Minibinder variants against the phage gp6-like head-tail connector protein

The target was the phage gp6-like head-tail connector protein.

Target sequence: MKISLEEAKNYLRVEHSEDDHLIQVMISASEELCSSILRKNLEEVTEEKEVDFLQTIVLFGTAYLYEHREEGGQESLVELLKALLSAHRRDVF

Starting binder sequence: SRRRRELQAAIRVFQRFIREAEDLGDRLRRRAEEEGNNSEAGAQRFERVGNNVLSVLRTALAQIQAALAAL

Here is the predicted structure of the unmutated complex.
């Protein structure tokens, strides 16, 4: 599962291309944070409802990083992503 | 008690999370208005992501508040 630059820009409501490379970095960072929290490769997630939720969370993380790009705050984002992913999952062994 | 303090702290944390998610939604909405980006597909995706995140956070907060009230 991958989030495209176009999908991210639509969610961010950014139409110019000035930040395209920065947005791509932030997509990758959001995906890596989610992968680290879940302790799995995101491509292993194949159930439609789980894929949709994961895409939602990755997009949220991307937007968070972009909106806070001059402030820092990745630690706060990690806490928020853990809460979201934990609240959604029920049967993890 | 320690359990009561832990639940009260969790309430404050999730209230902060909700505020941050709402602020992010507000920032994105304002950007759309300023740049004239009114694509229906983009608007639908925007509302769905925001609603899903807020729903998860608000449900978790309600559960924590209920746990505190049961003490």
């Amino acid at each position: 599962m991958k989030i495209s630059l176009e999908e991210a820009k639509n969610y961010l409501r950014v139409e110019h291309s000035e930040d395209d490379h920065l947005i791509q970095v932030m997509i990758s960072a959001s995906e890596e944070l989610c992968s680290s929290i879940l302790r799995k490769n995101l491509e292993e997630v194949t159930e439609e409802k789980e894929v949709d939720f994961l895409q939602t969370i990755v997009l949220f993380g991307t937007a968070y990083l972009y909106e806070h790009r001059e402030e820092g705050g990745q630690e706060s984002l990690v806490e928020l992503l853990k809460a979201l992913l934990s609240a959604h999952r029920r049967d993890v062994f | 008690s320690r359990r009561r303090r832990e639940l009260q702290a969790a309430i404050r944390v999730f209230q902060r999370f909700i505020r941050e998610a709402e602020d992010l939604g507000d920032r994105l909405r304002r950007r759309a208005e300023e740049e004239g980006n009114n694509s229906e597909a983009g608007a639908q995706r925007f509302e769905r992501v925001g609603n899903n995140v807020l729903s998860v956070l608000r449900t978790a907060l309600a559960q924590i508040q209920a746990a505190l009230a049961a003490l």

All structures and binding outcomes described here were computed predictions, not measurements.

Trial 1 made R31->V + E35->W in the binder's first helix. R31 hydrogen-bonded to the backbone of target L12, lay against target R13 and formed a salt bridge with target E67, while E35 only grazed target R13, V14 and E15. The pair was predicted to diminish binding greatly. The variant could not be placed reliably, possibly because valine cannot make arginine's polar bonds, though the tryptophan may also have contributed.

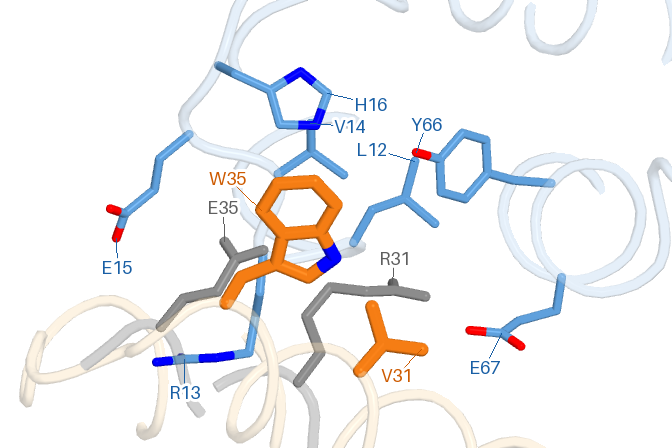
R31->V + E35->W near target L12, R13, E15 and E67, with old side chains in gray, new ones in orange and target residues in blue. The close-ups each come from a single predicted structure, whose polar contacts are dashed; the discussion ignores those that don't recur across predictions.

Trial 2 combined F17->D + L28->E, also in the first helix. F17 rested against target E79, L80 and A83, and L28 against target Y11, L12 and E67. The predicted effect was strongly negative, and no dependable binding mode emerged. Both substitutions put a negative charge into a largely nonpolar contact beside a target glutamate, which was probably costly.

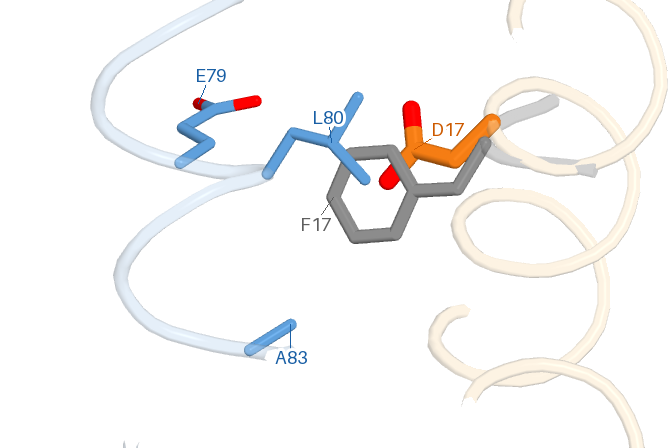
F17->D overlaid on the earlier design's pose, with target E79, L80 and A83.

Trial 3 tested E35->R + A43->L. E35 lay at the fringe of target R13, V14 and E15, and A43, in the binder's second helix, just reached target R13. Predicted binding was about unchanged, so the start remained the running best. R35 formed a salt bridge with target E15 but sat near the like charge of target R13, effects that may have cancelled. L43 stayed marginal, and a few contacts elsewhere were lost.

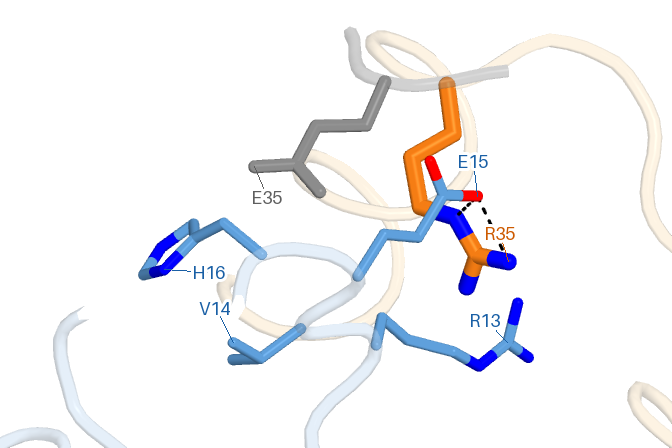
E35->R beside target R13, V14, E15 and H16.

Trial 4 made F17->R + E20->V. F17 covered target E79, L80 and A83, whereas E20 only skimmed target Y64 and L80. This variant was predicted to bind far worse, and its position on the target was uncertain. Loss of the aromatic ring was a plausible cause, although neither substitution was tested alone.

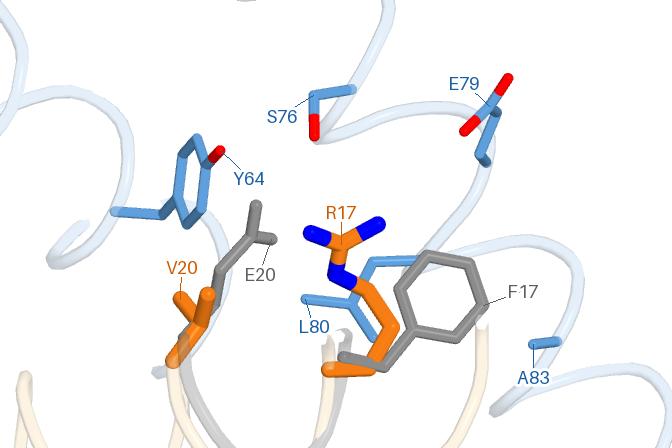
F17->R + E20->V overlaid on the earlier design's pose, with target Y64, E79, L80 and A83.

Trial 5 introduced V49->I + N52->T in the second helix. V49 contacted target Y11 and T56, and N52 scarcely reached target T56. The pair was predicted to boost binding and became the running best. I49 added target L59 to its contacts, T52 settled against target F53 and T56, and binder R27 gained a salt bridge with target E71. The extra nonpolar surface probably fitted this patch more fully, though the credit could not be divided.

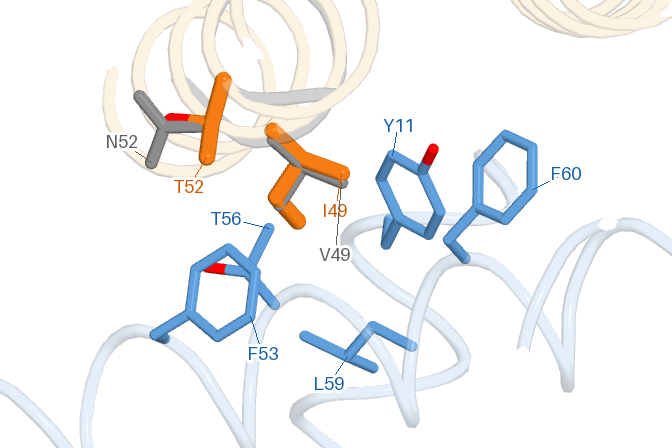
V49->I + N52->T with target Y11, F53, T56, L59 and F60.

Trial 6 made the single substitution R31->Y, replacing the arginine that bonded to target E67 and the target L12 backbone. Predicted binding fell sharply. No trustworthy complex was obtained, suggesting that a bulky, rigid tyrosine could not reproduce those bonds.

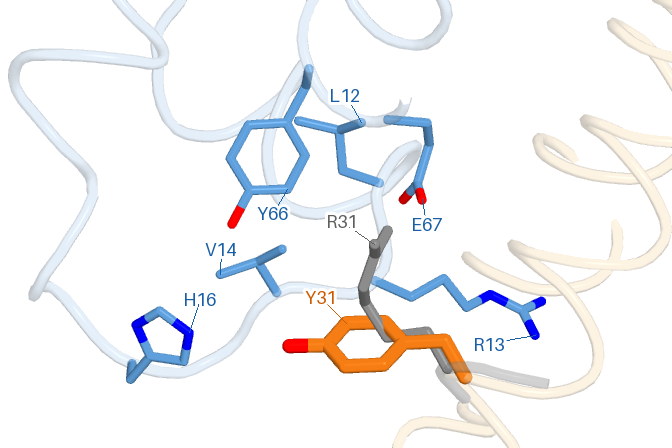
R31->Y among target L12, R13, Y66 and E67.

Trial 7 paired L24->W + F46->I. L24, in the first helix, nestled among target F60, A63, Y64 and E67, and F46, in the second, leaned on target Y11. The predicted effect was large and negative, leaving the binder's placement unresolved. Tryptophan may have been too big for leucine's site, but a cost from the isoleucine could not be excluded.

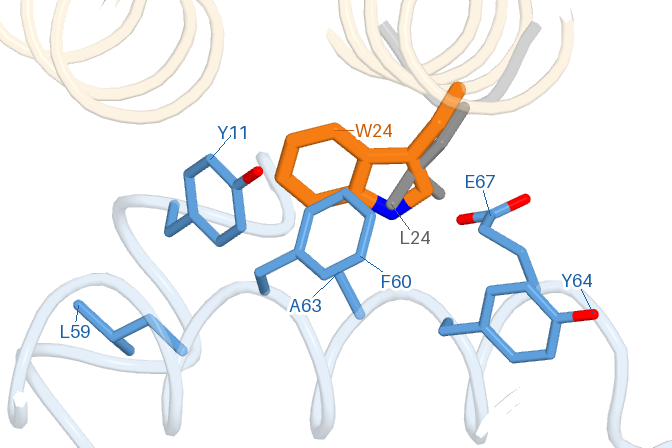
L24->W overlaid on the earlier design's pose, with target F60, A63, Y64 and E67.

Trial 8 tested R27->M + I49->L. R27 hydrogen-bonded to the backbone of target E67 and paired with target E71, while I49 touched target Y11, T56 and L59. The variant was predicted to bind worse. M27 still touched target E67 but lost both polar interactions, and L49 kept the same partners. The missing bonds offered the more visible explanation, though leucine's different branching might also have mattered.

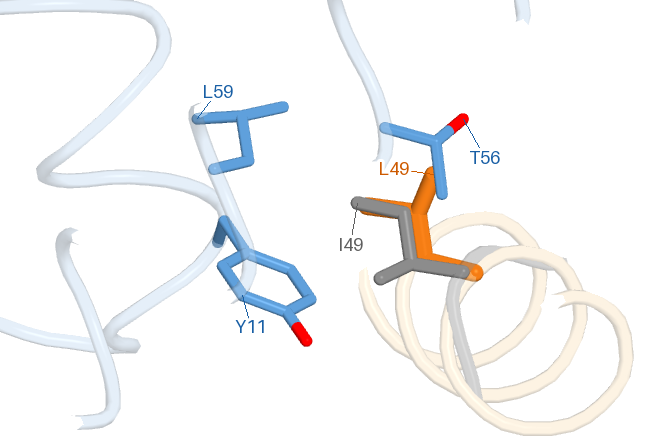
I49->L with target Y11, T56 and L59.

Trial 9 made R31->L + T52->H. R31 linked target L12 and E67, and T52 sat against target F53 and T56. Together they were predicted to diminish binding severely, with no reliable structure of the complex. Leucine's side chain cannot hydrogen-bond, and histidine may have crowded threonine's site, so either could have been responsible.

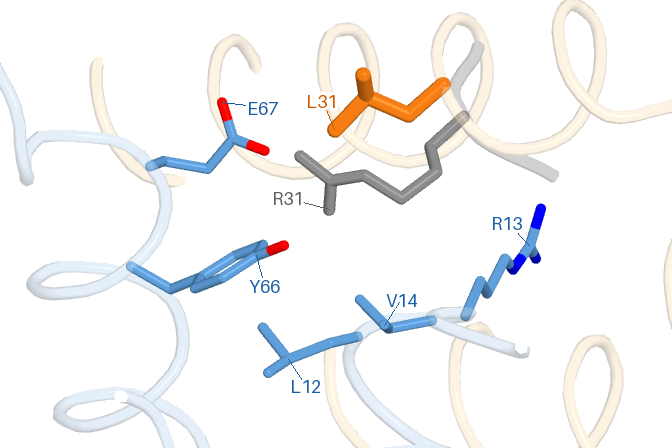
R31->L near target L12, R13, Y66 and E67.

Trial 10 tried R31->H alone, again replacing the arginine that engaged target L12, R13 and E67. The predicted effect was roughly neutral, and the running best kept R31. H31 preserved the hydrogen bond to the target L12 backbone, made another to target E67 and touched target R13 and Y66. This suggested that bonding to both partners mattered more than a full positive charge.

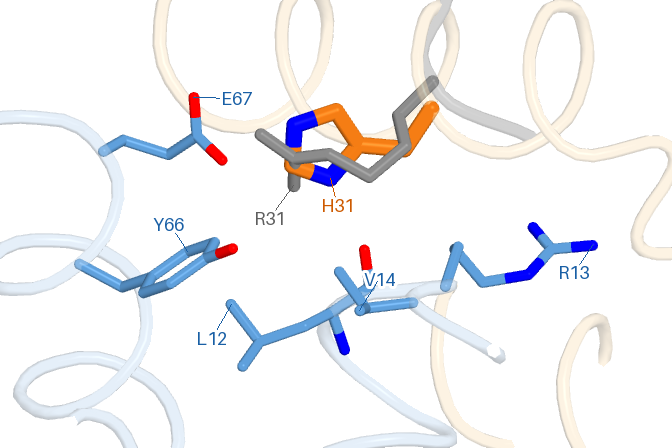
R31->H with target L12, R13, Y66 and E67.

Trial 11 combined R16->N + V53->Q. R16, in the first helix, formed a salt bridge with target E79, and V53, in the second, fitted against target F60 and L84. The design was predicted to bind much worse and had no well-defined placement. Removing a charge pair and putting an amide against a hydrophobic surface were both plausible costs.

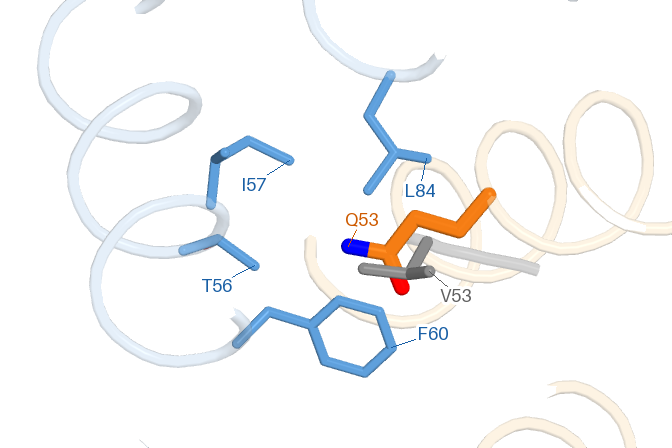
V53->Q with target T56, I57, F60 and L84.

Trial 12 made F17->Y, altering the ring that lay over target E79, L80 and A83. Predicted binding held about level, and the substitution was not carried forward. Y17 kept the same partners, so the ring appeared to do the work while the hydroxyl was merely tolerated.

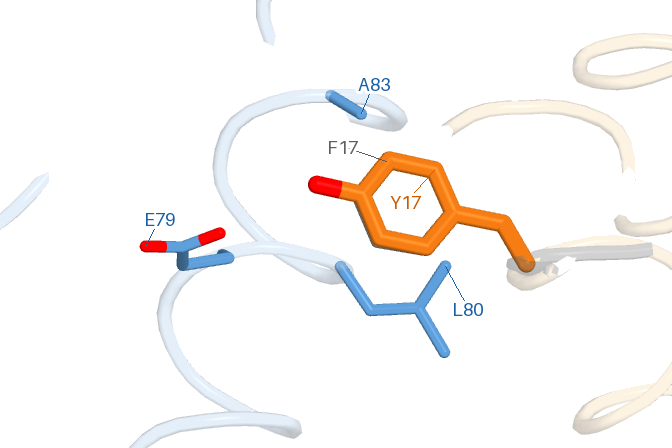
F17->Y beside target E79, L80 and A83.

Trial 13 tested L28->D + V53->F. L28 contacted target Y11, L12 and E67, and V53 met target F60 and L84. A steep loss of binding was predicted, and the new contacts could not be established. Burying aspartate's charge, fitting a large ring into valine's space, or both may have disrupted the interface.

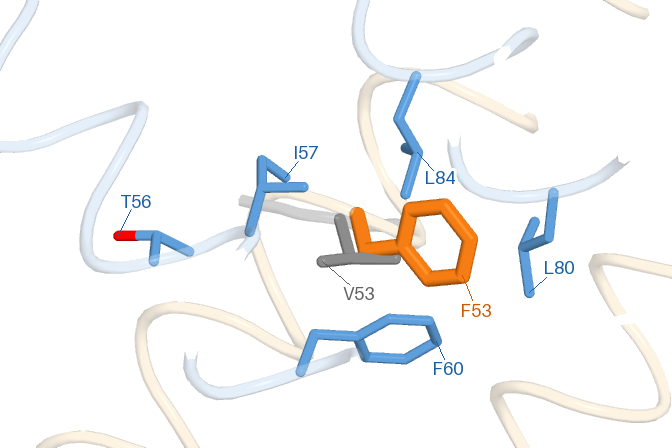
V53->F overlaid on the earlier design's pose, with target T56, F60, L80 and L84.

Trial 14 made R45->M in the second helix. In the running best, R45 had only glancing contact with target E7 and L59. The predicted effect was positive, and this variant became the running best. M45 lay against target E7, N10, Y11 and L59. A flexible, uncharged side chain apparently settled into this partly nonpolar patch better than arginine, whose charged tip prefers water or a firm partner.

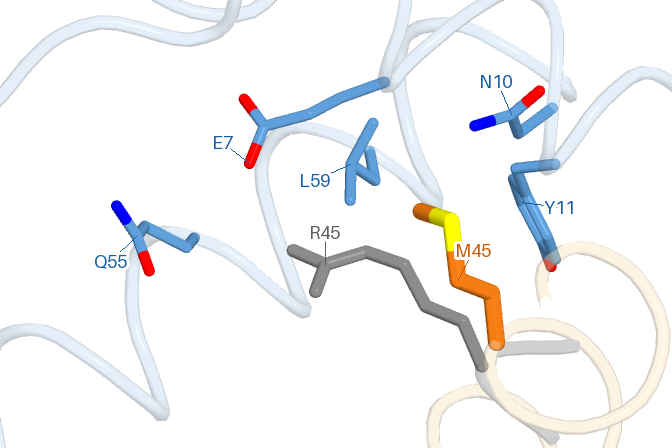
R45->M with target E7, N10, Y11 and L59.

Trial 15 repeated R31->Y, now with M45 in the binder. R31 still bonded to target L12 and E67 and lay along target R13. The variant was predicted to bind far worse. Y31 touched target R13 and V14 but made neither the backbone hydrogen bond nor the salt bridge. Set beside histidine's result, this supported the inference that the position needed polar links to both target L12 and E67.

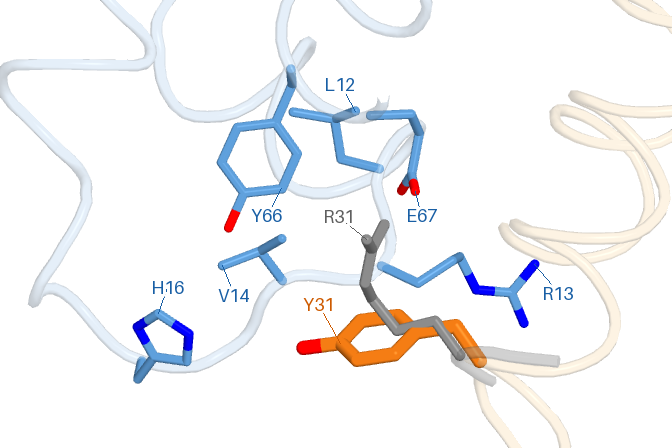
R31->Y with target L12, R13, V14 and E67.

Trial 16 paired F17->I + A43->L. F17 spanned target E79, L80 and A83, while A43 hardly met target R13. The predicted effect was strongly negative. I17 retained only target L80, binder L57 lost its own contact with that residue, and L43 remained peripheral. Since A43->L had been part of a neutral pair in trial 3, the likelier cause was that isoleucine covered less surface than an aromatic ring.

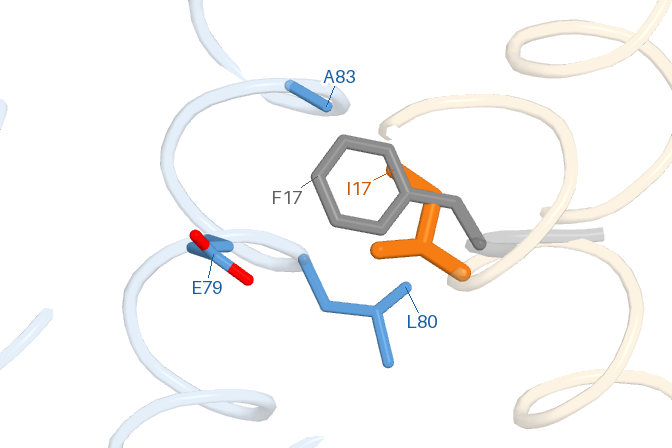
F17->I with target E79, L80 and A83.

Trial 17 made A21->E + A32->G in the first helix, where A21 touched target F60 and A32 touched target R13. These substitutions were predicted to diminish binding. E21 still met target F60, but G32 nearly lost contact with target R13. A charge against a nonpolar ring, a missing methyl group and glycine's tendency to loosen helices could each have contributed.

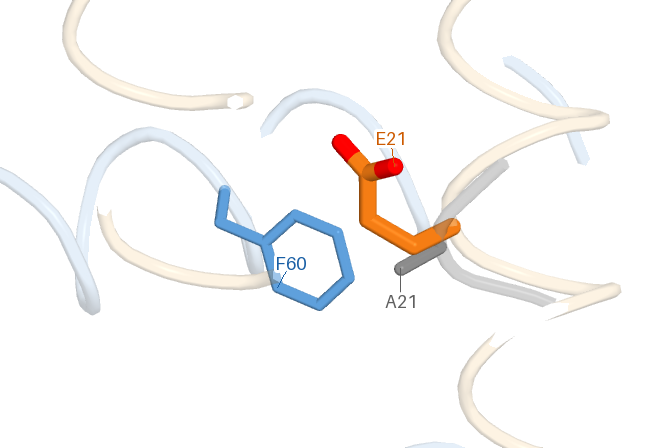
A21->E beside target F60.

Trial 18 tested S39->N + F46->V. S39, in the loop between the binder's helices, had no consistent target contact, and F46 rested on target Y11. The pair was predicted to boost binding greatly and became the running best. N39 hydrogen-bonded through its backbone to target R13, and V46 touched both target Y11 and R13. Binder N37 gained a hydrogen bond to the target R13 backbone and binder I49 reached target F60, although binder R27 lost its salt bridge with target E71. The smaller valine and altered loop may have let the binder close around target R13, but their separate effects were unknown.

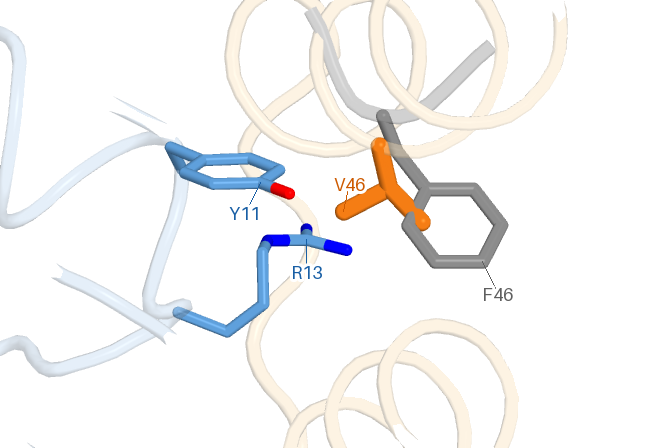
F46->V with target Y11 and R13.

Trial 19 combined L24->F + V46->E. L24 sat among target F60, A63, Y64 and E67, and V46 against target Y11 and R13. The variant was predicted to bind worse and was not kept. F24 added target H68, and E46 kept target Y11 while forming a salt bridge with target R13. Binder R27 regained target E71, but binder A21 lost target F60, and binder R31 shifted its packing from target R13 to E67. These mixed changes did not clearly explain the result, though added bulk or charge may have displaced neighboring contacts.

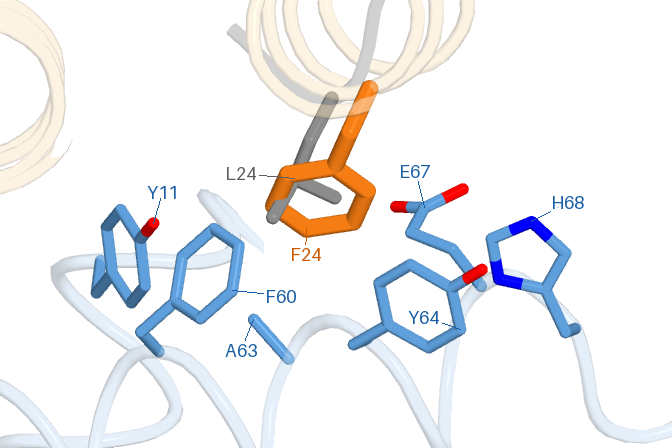
L24->F with target F60, A63, Y64, E67 and H68.

The best design overall came from trial 18 and carried S39->N + R45->M + F46->V + V49->I + N52->T. It was predicted to bind far better than the start, with a confidently modelled interface.

Final binder sequence: SRRRRELQAAIRVFQRFIREAEDLGDRLRRRAEEEGNNNEAGAQMVERIGNTVLSVLRTALAQIQAALAAL

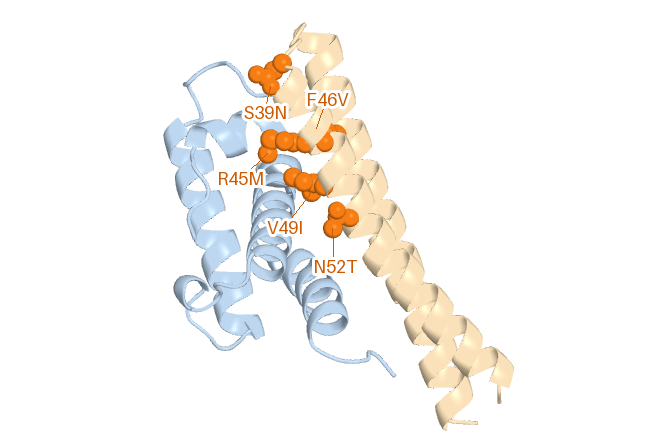
The whole final complex, with the target in pale blue, the binder in pale orange and side chains that differ from the start as orange spheres.

The predictions favored a closely fitted nonpolar face across both binder helices. On the first, this meant an aromatic ring, F or Y, at position 17 over target E79, L80 and A83, alanine at 21 and leucine at 24 by target F60, and leucine at 28 by target Y11 and L12. On the second, it meant methionine at 45, valine at 46 and isoleucine at 49 around target Y11, threonine at 52 by target F53 and T56, and valine at 53 by target F60 and L84. Binder V56 and L57 extended this face but were never varied.

The favored polar anchors were arginine or histidine at binder position 31, bonding to target E67 and the target L12 backbone, and a binder loop whose N37 and N39 held target R13. Binder R16 and R27 added links to target E79 and E67, respectively. The predictions disfavored tyrosine at 31, as well as variants with aliphatic residues there, no ring at 17, acidic residues at 21, 28 or 46, or larger side chains at 24, 52 or 53. Apart from the single substitutions at 17, 31 and 45, these preferences rested on paired changes and were correspondingly less certain.